Substitutions in a nanobody against a Fido domain protein

The starting design is a nanobody modelled against a Fido domain-containing protein from Vibrionaceae. Its CDR1 and CDR2 loops rest on the target's helices, while CDR3 lies along the loops beside them.

Target: MITLSLDDVINIHDEILTTERGSQGYYGNDRLGGALGRIETNVLYGGMDDLFEVAALYIEAISKGHCFVDANKRTALTAASTFLELHDVTLKTEKNLAYVVESFVKNEINSNDLADILREMSIY

Starting design: QVQLVESGGGSVQAGGSLRLSCAASGSVFGIRAMGWYRQAPGKQRELVAAIAGFGITGYADFVKGRFTISRDNAKNTVYLQMNSLKPEDTAVYYCKANKLDTLGGYYVYDYWGQGTQVTVSS

Structure prediction before any mutation:
């Protein structure tokens, strides 16, 4: 299973801001790097092999980590979509996904719920 | 309709390098991801490298930093720079493109090139 690096996520964030108004910046507090490293460890050594569970972990790490000055939720969704795309899975990026990520950030749904929704909204 | 044309294959000695190219033409709007697959005789086709949105790349574990995928969006072309080639890398290399069409729904189409032979001798 291919995983996303810290540089991958930062590049996604910075590209999003070239097409939108927002403040660029990564706080640099290693929280995101640590979370991404734990995802990689779980994939390599922890037996995590479900793509949608991993995609949900990227959304959690990026959206709840407050790692960027702006665009955390959209970076989170785009990172998950890009991760799935690398594995030949197309996430339908419909309007409801924005509401789903918002509900997840508000703790109205959990990580397992998020993974199930991503699975339902994907073509593979 | 998308056509993929691979080039750059050939024979090389172990330790050598090759650069594969895959040019996409036709209805190229909506291509999201492109990648390289390979198939050796008697084996299943396997992913080598992929490039997705935002220029994000992924590699199979056996690549071990020897190959680099890149894309020239102006030419609708992807490249595979293959360094430190080994006899195990001998295979037919195929280019793949995924096209997303949202007209009337969500539709994903896969396009494949005809393949280019890479032969690595010891």
């Amino acid at each position: 299973m291919i995983t996303l690096s810290l540089d991958d996520v930062i590049n996604i964030h910075d590209e999003i801001l070239t097409t939108e108004r927002g403040s660029q910046g990564y706080y640099g507090n290693d929280r995101l790097g640590g979370a991404l490293g734990r995802i990689e460890t779980n994939v390599l050594y922890g037996g995590m092999d479900d793509l949608f569970e991993v995609a949900a972990l990227y959304i959690e790490a990026i959206s709840k980590g407050h790692c960027f000055v702006d665009a955390n939720k959209r970076t989170a969704l785009t990172a998950a979509s890009t991760f799935l795309e690398l594995h030949d899975v197309t996430l339908k990026t419909e309007k409801n996904l924005a509401y789903v990520v918002e509900s997840f950030v508000k703790n109205e749904i959990n990580s397992n719920d998020l993974a199930d929704i991503l699975r339902e909204m994907s073509i593979y | 309709q998308v056509q993929l044309v691979e080039s750059g294959g050939g024979s090389v000695q172990a330790g050598g390098s090759l650069r594969l190219s895959c040019a996409a033409s036709g209805s190229v709007f909506g291509i999201r991801a492109m990648g390289w697959y390979r198939q050796a005789p008697g084996k299943q086709r396997e992913l080598v490298a992929a490039i997705a949105g935002f220029g994000i790349t992924g590699y199979a574990d056996f690549v071990k930093g020897r190959f680099t995928i890149s894309r020239d969006n102006a030419k609708n072309t992807v490249y595979l720079q293959m360094n430190s080639l080994k006899p195990e890398d001998t295979a037919v290399y195929y280019c793949k493109a995924n096209k997303l069409d949202t007209l009337g729904g969500y539709y994903v189409y896969d396009y494949w090139g005809q393949g280019t032979q890479v032969t690595v001798s010891s």

Residues are numbered sequentially along each chain, not by an antibody scheme, and substitutions are always in the binder. All structures and changes in binding come from a prediction model's assessment of each interface, not from measurement.

Binder residues R32, A33, A52 and G53 gather around the target's E85, and F54 and I56 share the target's I12. In CDR3, K96 forms a salt bridge with target D88, while L100, Y106 and V108 cover target T90, K92 and I123. This is the first working design.

The first mutant is G53A/G58H/Y106W. G53 hydrogen-bonds through its backbone to target E85, G58 grazes target I2 and L86, and Y106 lies against target K92 and I123. The modelled interface deteriorates sharply, and the model finds no reliable placement for the binder. All three side chains grow, so crowding is possible, but there are no contacts to check this against.

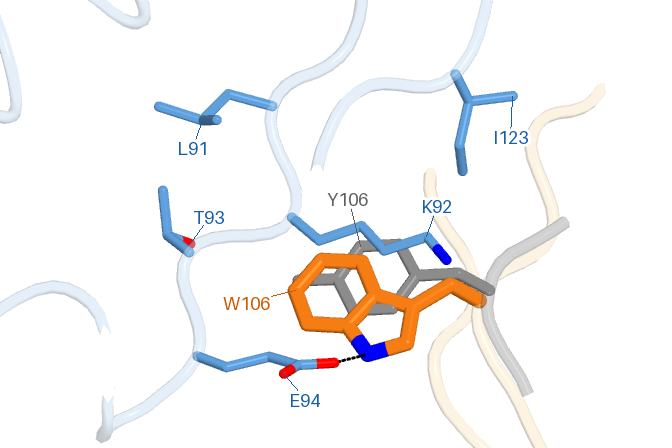
Y106W near target K92, E94 and I123, with the old side chain gray, the new one orange and target residues blue. In every panel, a dashed line is a polar contact in that particular model; only those that persist from model to model count as bonds in the text.

R32Q/G53N/I56H alters R32, which forms a salt bridge with target E85, along with G53 and I56, which packs against target D8, I12 and T82. Again the modelled interface deteriorates greatly, leaving no trustworthy pose. Losing a charge pair while putting a polar ring against target I12 may be too costly.

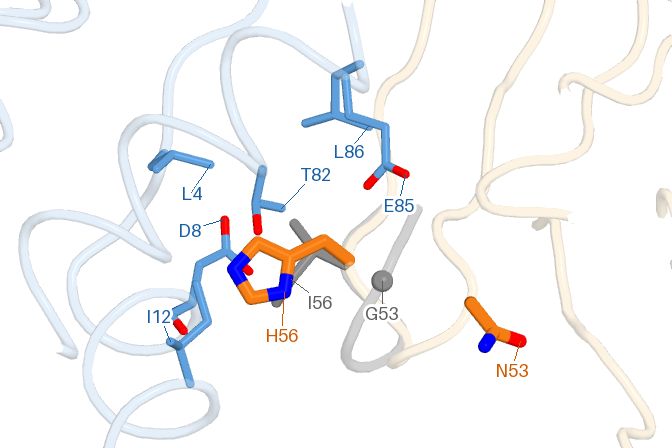
I56H and G53N overlaid on the earlier pose, near target D8, I12, T82 and E85.

In A33L/L100Y/Y106H, the original residues touch target E85, T90, and K92 with I123, respectively. The modelled interface improves, and this becomes the working design. L33 reaches target L86 as well as E85. Y100 keeps target T90 and hydrogen-bonds to the backbone of T93, while H106 keeps target K92 and bonds to E94. R32 gains a bond to target T90, though G53 loses its bond to E85. Polar rings plausibly suit this loop because they can both pack and hydrogen-bond.

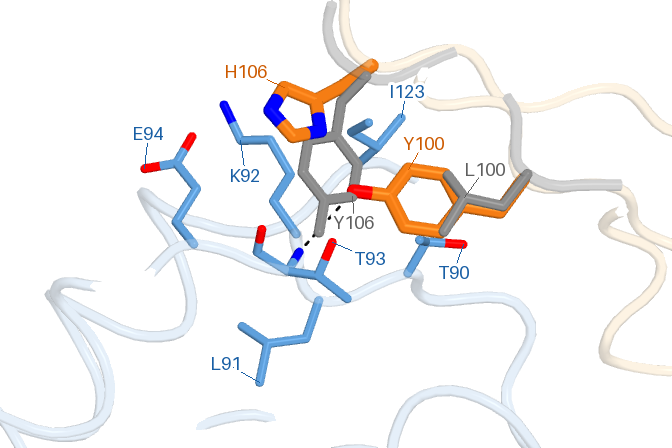
Y106H and L100Y beside target T90, K92, T93 and E94.

Next comes R32I/G53A/D101V. R32 now engages target E85 and T90, G53 skims target T82 and E85, and D101 has no stable partner. A large deterioration of the modelled interface follows. The binder shifts to another pose, with I32 on target E15 and neither A53 nor V101 in steady contact. Isoleucine cannot replace arginine's polar bonds, which may contribute.

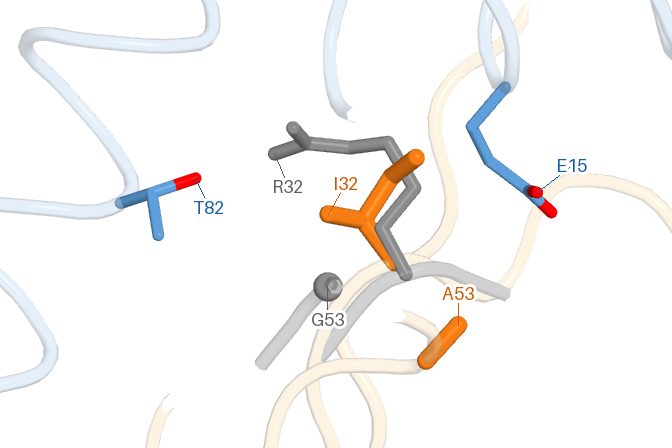
R32I and G53A near target E15 and T82, with the old binder overlaid on the new pose.

R32T/A50K/I56V changes the same arginine, together with A50, which only brushes target L86, and I56, on target D8, I12 and T82. The modelled interface improves, and all three are carried forward. T32 still packs against target E85, so the salt bridge there is dispensable. V56 trades target I12 for L86, and N98 gains a bond to target D88, although L33 and A52 slip off target E85 and Y37 loses its bond to D88. K50 packs on target L86, bonds to its backbone and pairs with D88. Lysine's long chain and charged tip seem suited to this mixed surface.

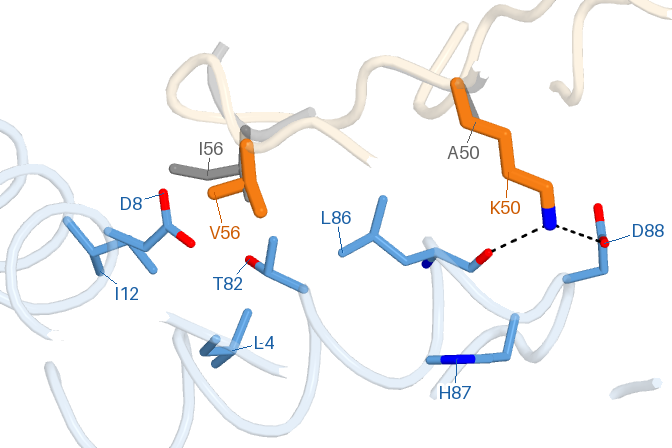
I56V and A50K among target D8, I12, T82, L86 and D88.

L33Y/K50G/A52G replaces three residues that all lean on target L86. Here the modelled interface deteriorates badly, and the pose changes. Y33 contacts target E85 and L86, but the glycines hardly reach the target. Removing two side chains probably strips away much of the cover over that leucine.

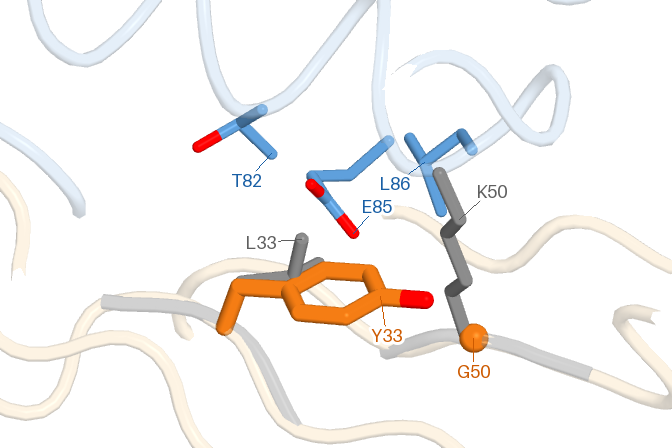
L33Y and K50G near target T82, E85 and L86, with the old binder overlaid on the new pose.

G53S/K99L/D101V involves little existing contact: G53 grazes target T82, and the other two have no steady partner. The result is an improved modelled interface and a new working design. S53 bonds to target E85 both through its backbone and through its side chain. L33 and A52 regain target E85, and K50 picks up target I2 while losing its salt bridge. Since L99 and V101 make no lasting contact, serine is the likeliest contributor, though it is not tested alone.

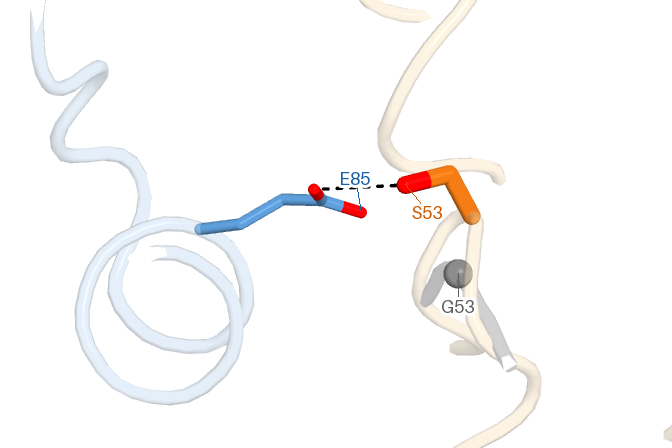
G53S beside target E85.

S53R/V56I/G58H replaces that serine, V56 (on target L4, D8, T82 and L86) and G58 (just reaching target I2). The modelled interface deteriorates. R53 scarcely meets target E85, I56 exchanges target L4 and L86 for I12, and H58 packs against target I2. The lost hydrogen bonds and altered packing may outweigh the additions.

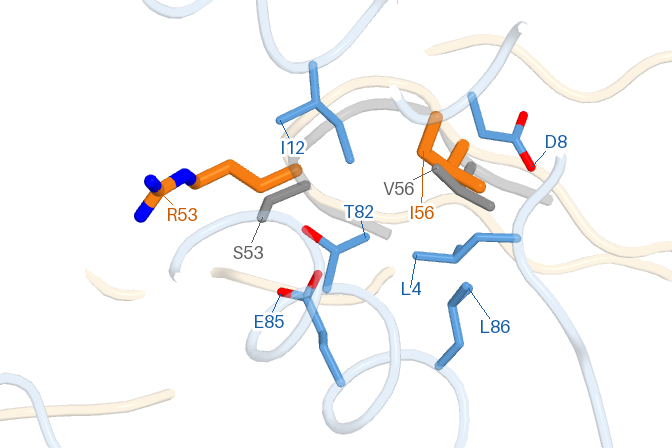
V56I and S53R near target L4, I12, E85 and L86.

In T32H/Y107T/V108I, T32 starts against target E85, Y107 at the edge of target I123, and V108 on target T90 and I123. The modelled interface deteriorates markedly. Each new residue keeps the same partners, so their contacts do not explain it. Nearby, L33 loses target E85 and L86, hinting at an indirect disturbance.

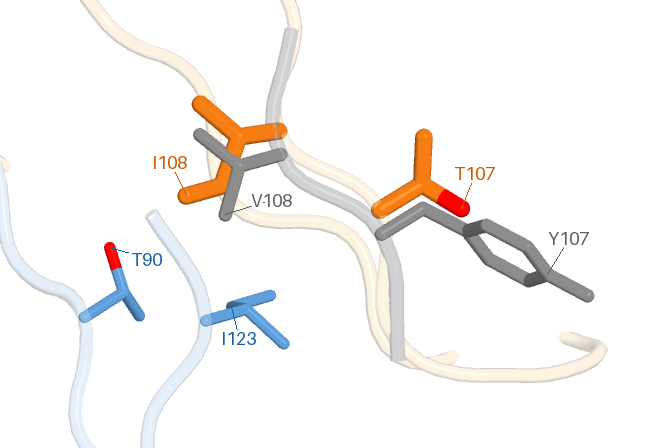
V108I and Y107T beside target T90 and I123.

F54Y/N98Y/Y100R changes F54, packed on target I12, E15 and T78; N98, bonded to target D88; and Y100, which packs on target T90 and T93 and bonds to the latter's backbone and side chain. The modelled interface suffers a steep deterioration. Y54 and Y98 preserve their contacts, and Y54 adds a backbone bond to target N11. R100, however, keeps just a bond to target T93, making the lost ring packing a reasonable suspect.

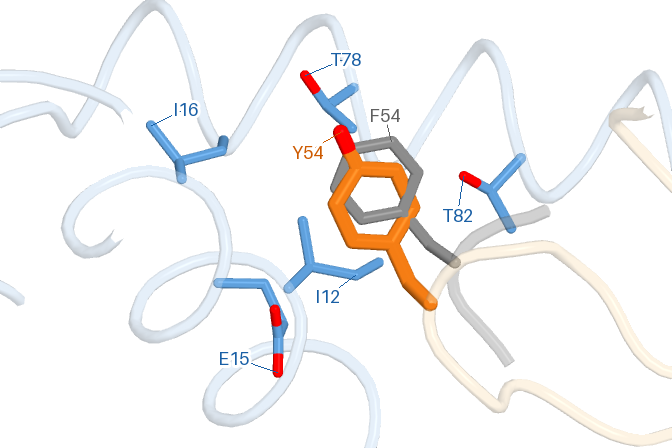
F54Y among target I12, E15 and T78.

L33S/A52I/S53Y reworks the cluster on target E85, where L33 and A52 also cover L86 and S53 supplies hydrogen bonds. The modelled interface deteriorates. S33 and T32 now bond to target E85, and I52 adds target T82, but Y53 has no steady contact and K50 loses its bond to the backbone of target L86. New bonds apparently do not compensate for rearranging the cluster.

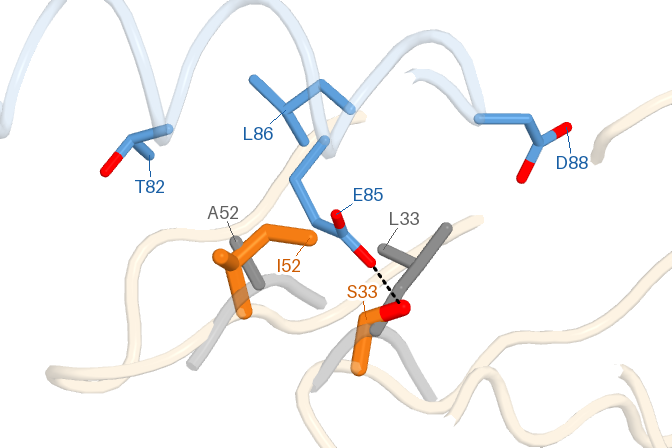
A52I and L33S near target T82, E85 and L86.

S53R/G58F/Y107D again replaces the serine bonded to target E85, with two residues at the fringes of target I2 and I123. The modelled interface is essentially unchanged, and the working design stays. R53 retains the backbone bond, F58 packs on target I2, and D107 remains peripheral. Arginine can therefore be tolerated at 53, perhaps when that backbone bond survives.

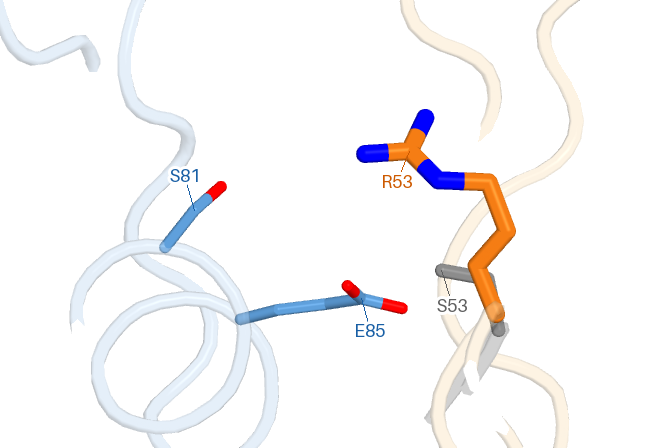
S53R near target S81 and E85.

Y100L/H106Y/D110N removes Y100 from target T90 and T93 and H106 from target K92 and E94; D110 has no steady contact. The modelled interface deteriorates severely, with no dependable pose. Both reversions sacrifice hydrogen bonds seen in the working design, which may loosen CDR3.

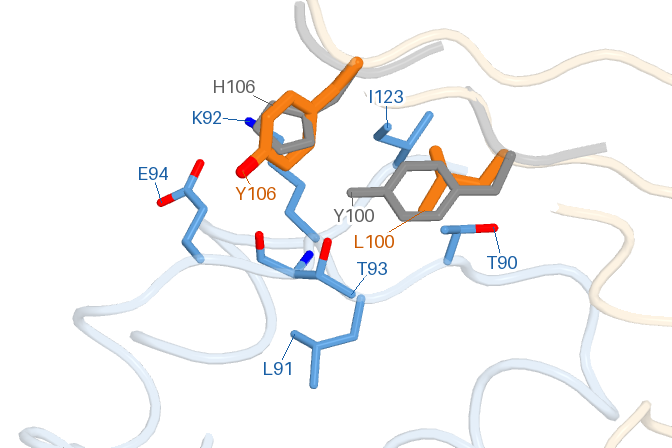
H106Y and Y100L overlaid on the earlier pose, near target T90, K92, T93 and E94.

S53G/V56I/Y100L restores three starting residues, replacing those bonded to target E85, packed near target L4 and L86, and bonded to target T93. Deterioration of the modelled interface is large. G53 makes only glancing contact, I56 moves toward target I12, and L100 holds only target T90. K50 regains its salt bridge with target D88, evidently not enough to offset the lost bonds.

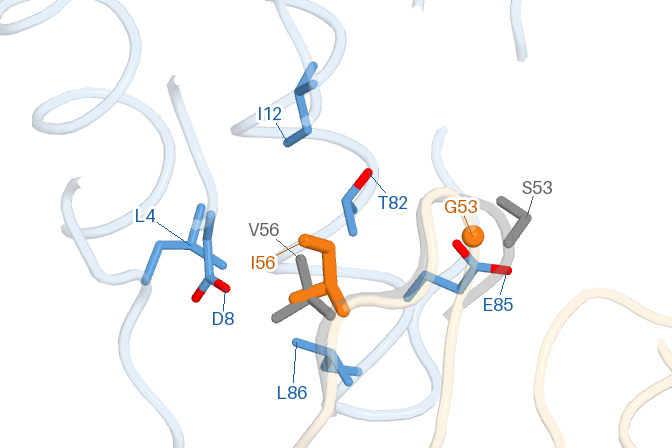
V56I and S53G near target L4, I12, E85 and L86.

K50A/V56I/Y100F changes K50, on target I2 and L86, alongside V56 in its helical patch and Y100 on target T90 and T93. The modelled interface deteriorates heavily. A50 hardly reaches target L86, and I56 again leaves it. F100 keeps target T90 but loses T93, suggesting that tyrosine's hydroxyl matters as well as its ring.

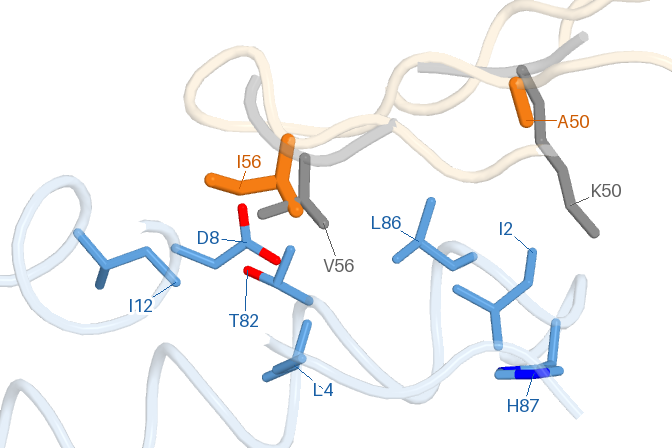
V56I and K50A near target I2, L4, I12 and L86.

T32R/K50A/S53G replaces T32 and S53, both on target E85, and K50, on target I2 and L86. The modelled interface deteriorates, though less drastically than in the previous two mutants. R32 restores its salt bridge, but A50 and G53 barely engage, and N98 loses target D88. Keeping Y100 and V56 may limit the damage.

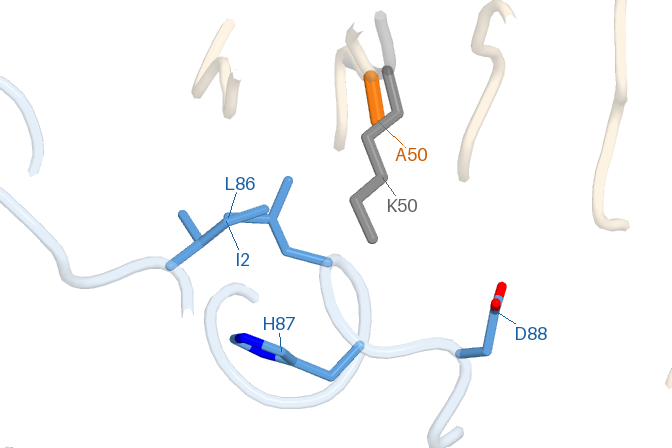
K50A near target I2, L86 and D88.

The best design overall carries R32T/A33L/A50K/G53S/I56V/K99L/L100Y/D101V/Y106H. Its modelled interface is confidently placed and greatly improved over the start.

Final design: QVQLVESGGGSVQAGGSLRLSCAASGSVFGITLMGWYRQAPGKQRELVAKIASFGVTGYADFVKGRFTISRDNAKNTVYLQMNSLKPEDTAVYYCKANLYVTLGGHYVYDYWGQGTQVTVSS

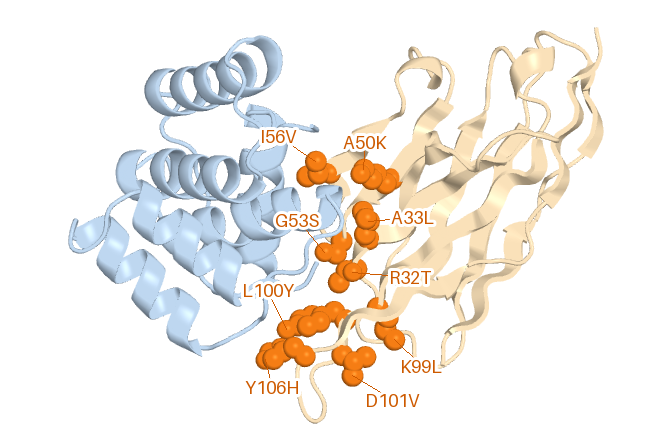
The final complex, with the target pale blue, the binder pale orange and side chains that differ from the start as orange spheres.

The predictions favor a binder that surrounds target E85 and L86, with T32, L33 and A52 packing, a small hydrogen-bonding serine at 53, and lysine at 50 reaching the backbone of target L86. On the adjoining helical surface, they favor retaining F54 against target I12, with valine rather than isoleucine at 56. K96 and N98 supply polar partners for target D88. Along the target's loops, they favor tyrosine at 100 for T90 and T93, histidine at 106 for K92 and E94, and valine at 108 for T90 and I123.

Since substitutions always come in threes, these preferences are inferences. The predictions argue against replacing Y100, shortening K50, or enlarging position 53 at the expense of its bonds to target E85. They also caution against pursuing salt bridges at the cost of packing and hydrogen bonds, since several mutants gain one while the modelled interface deteriorates.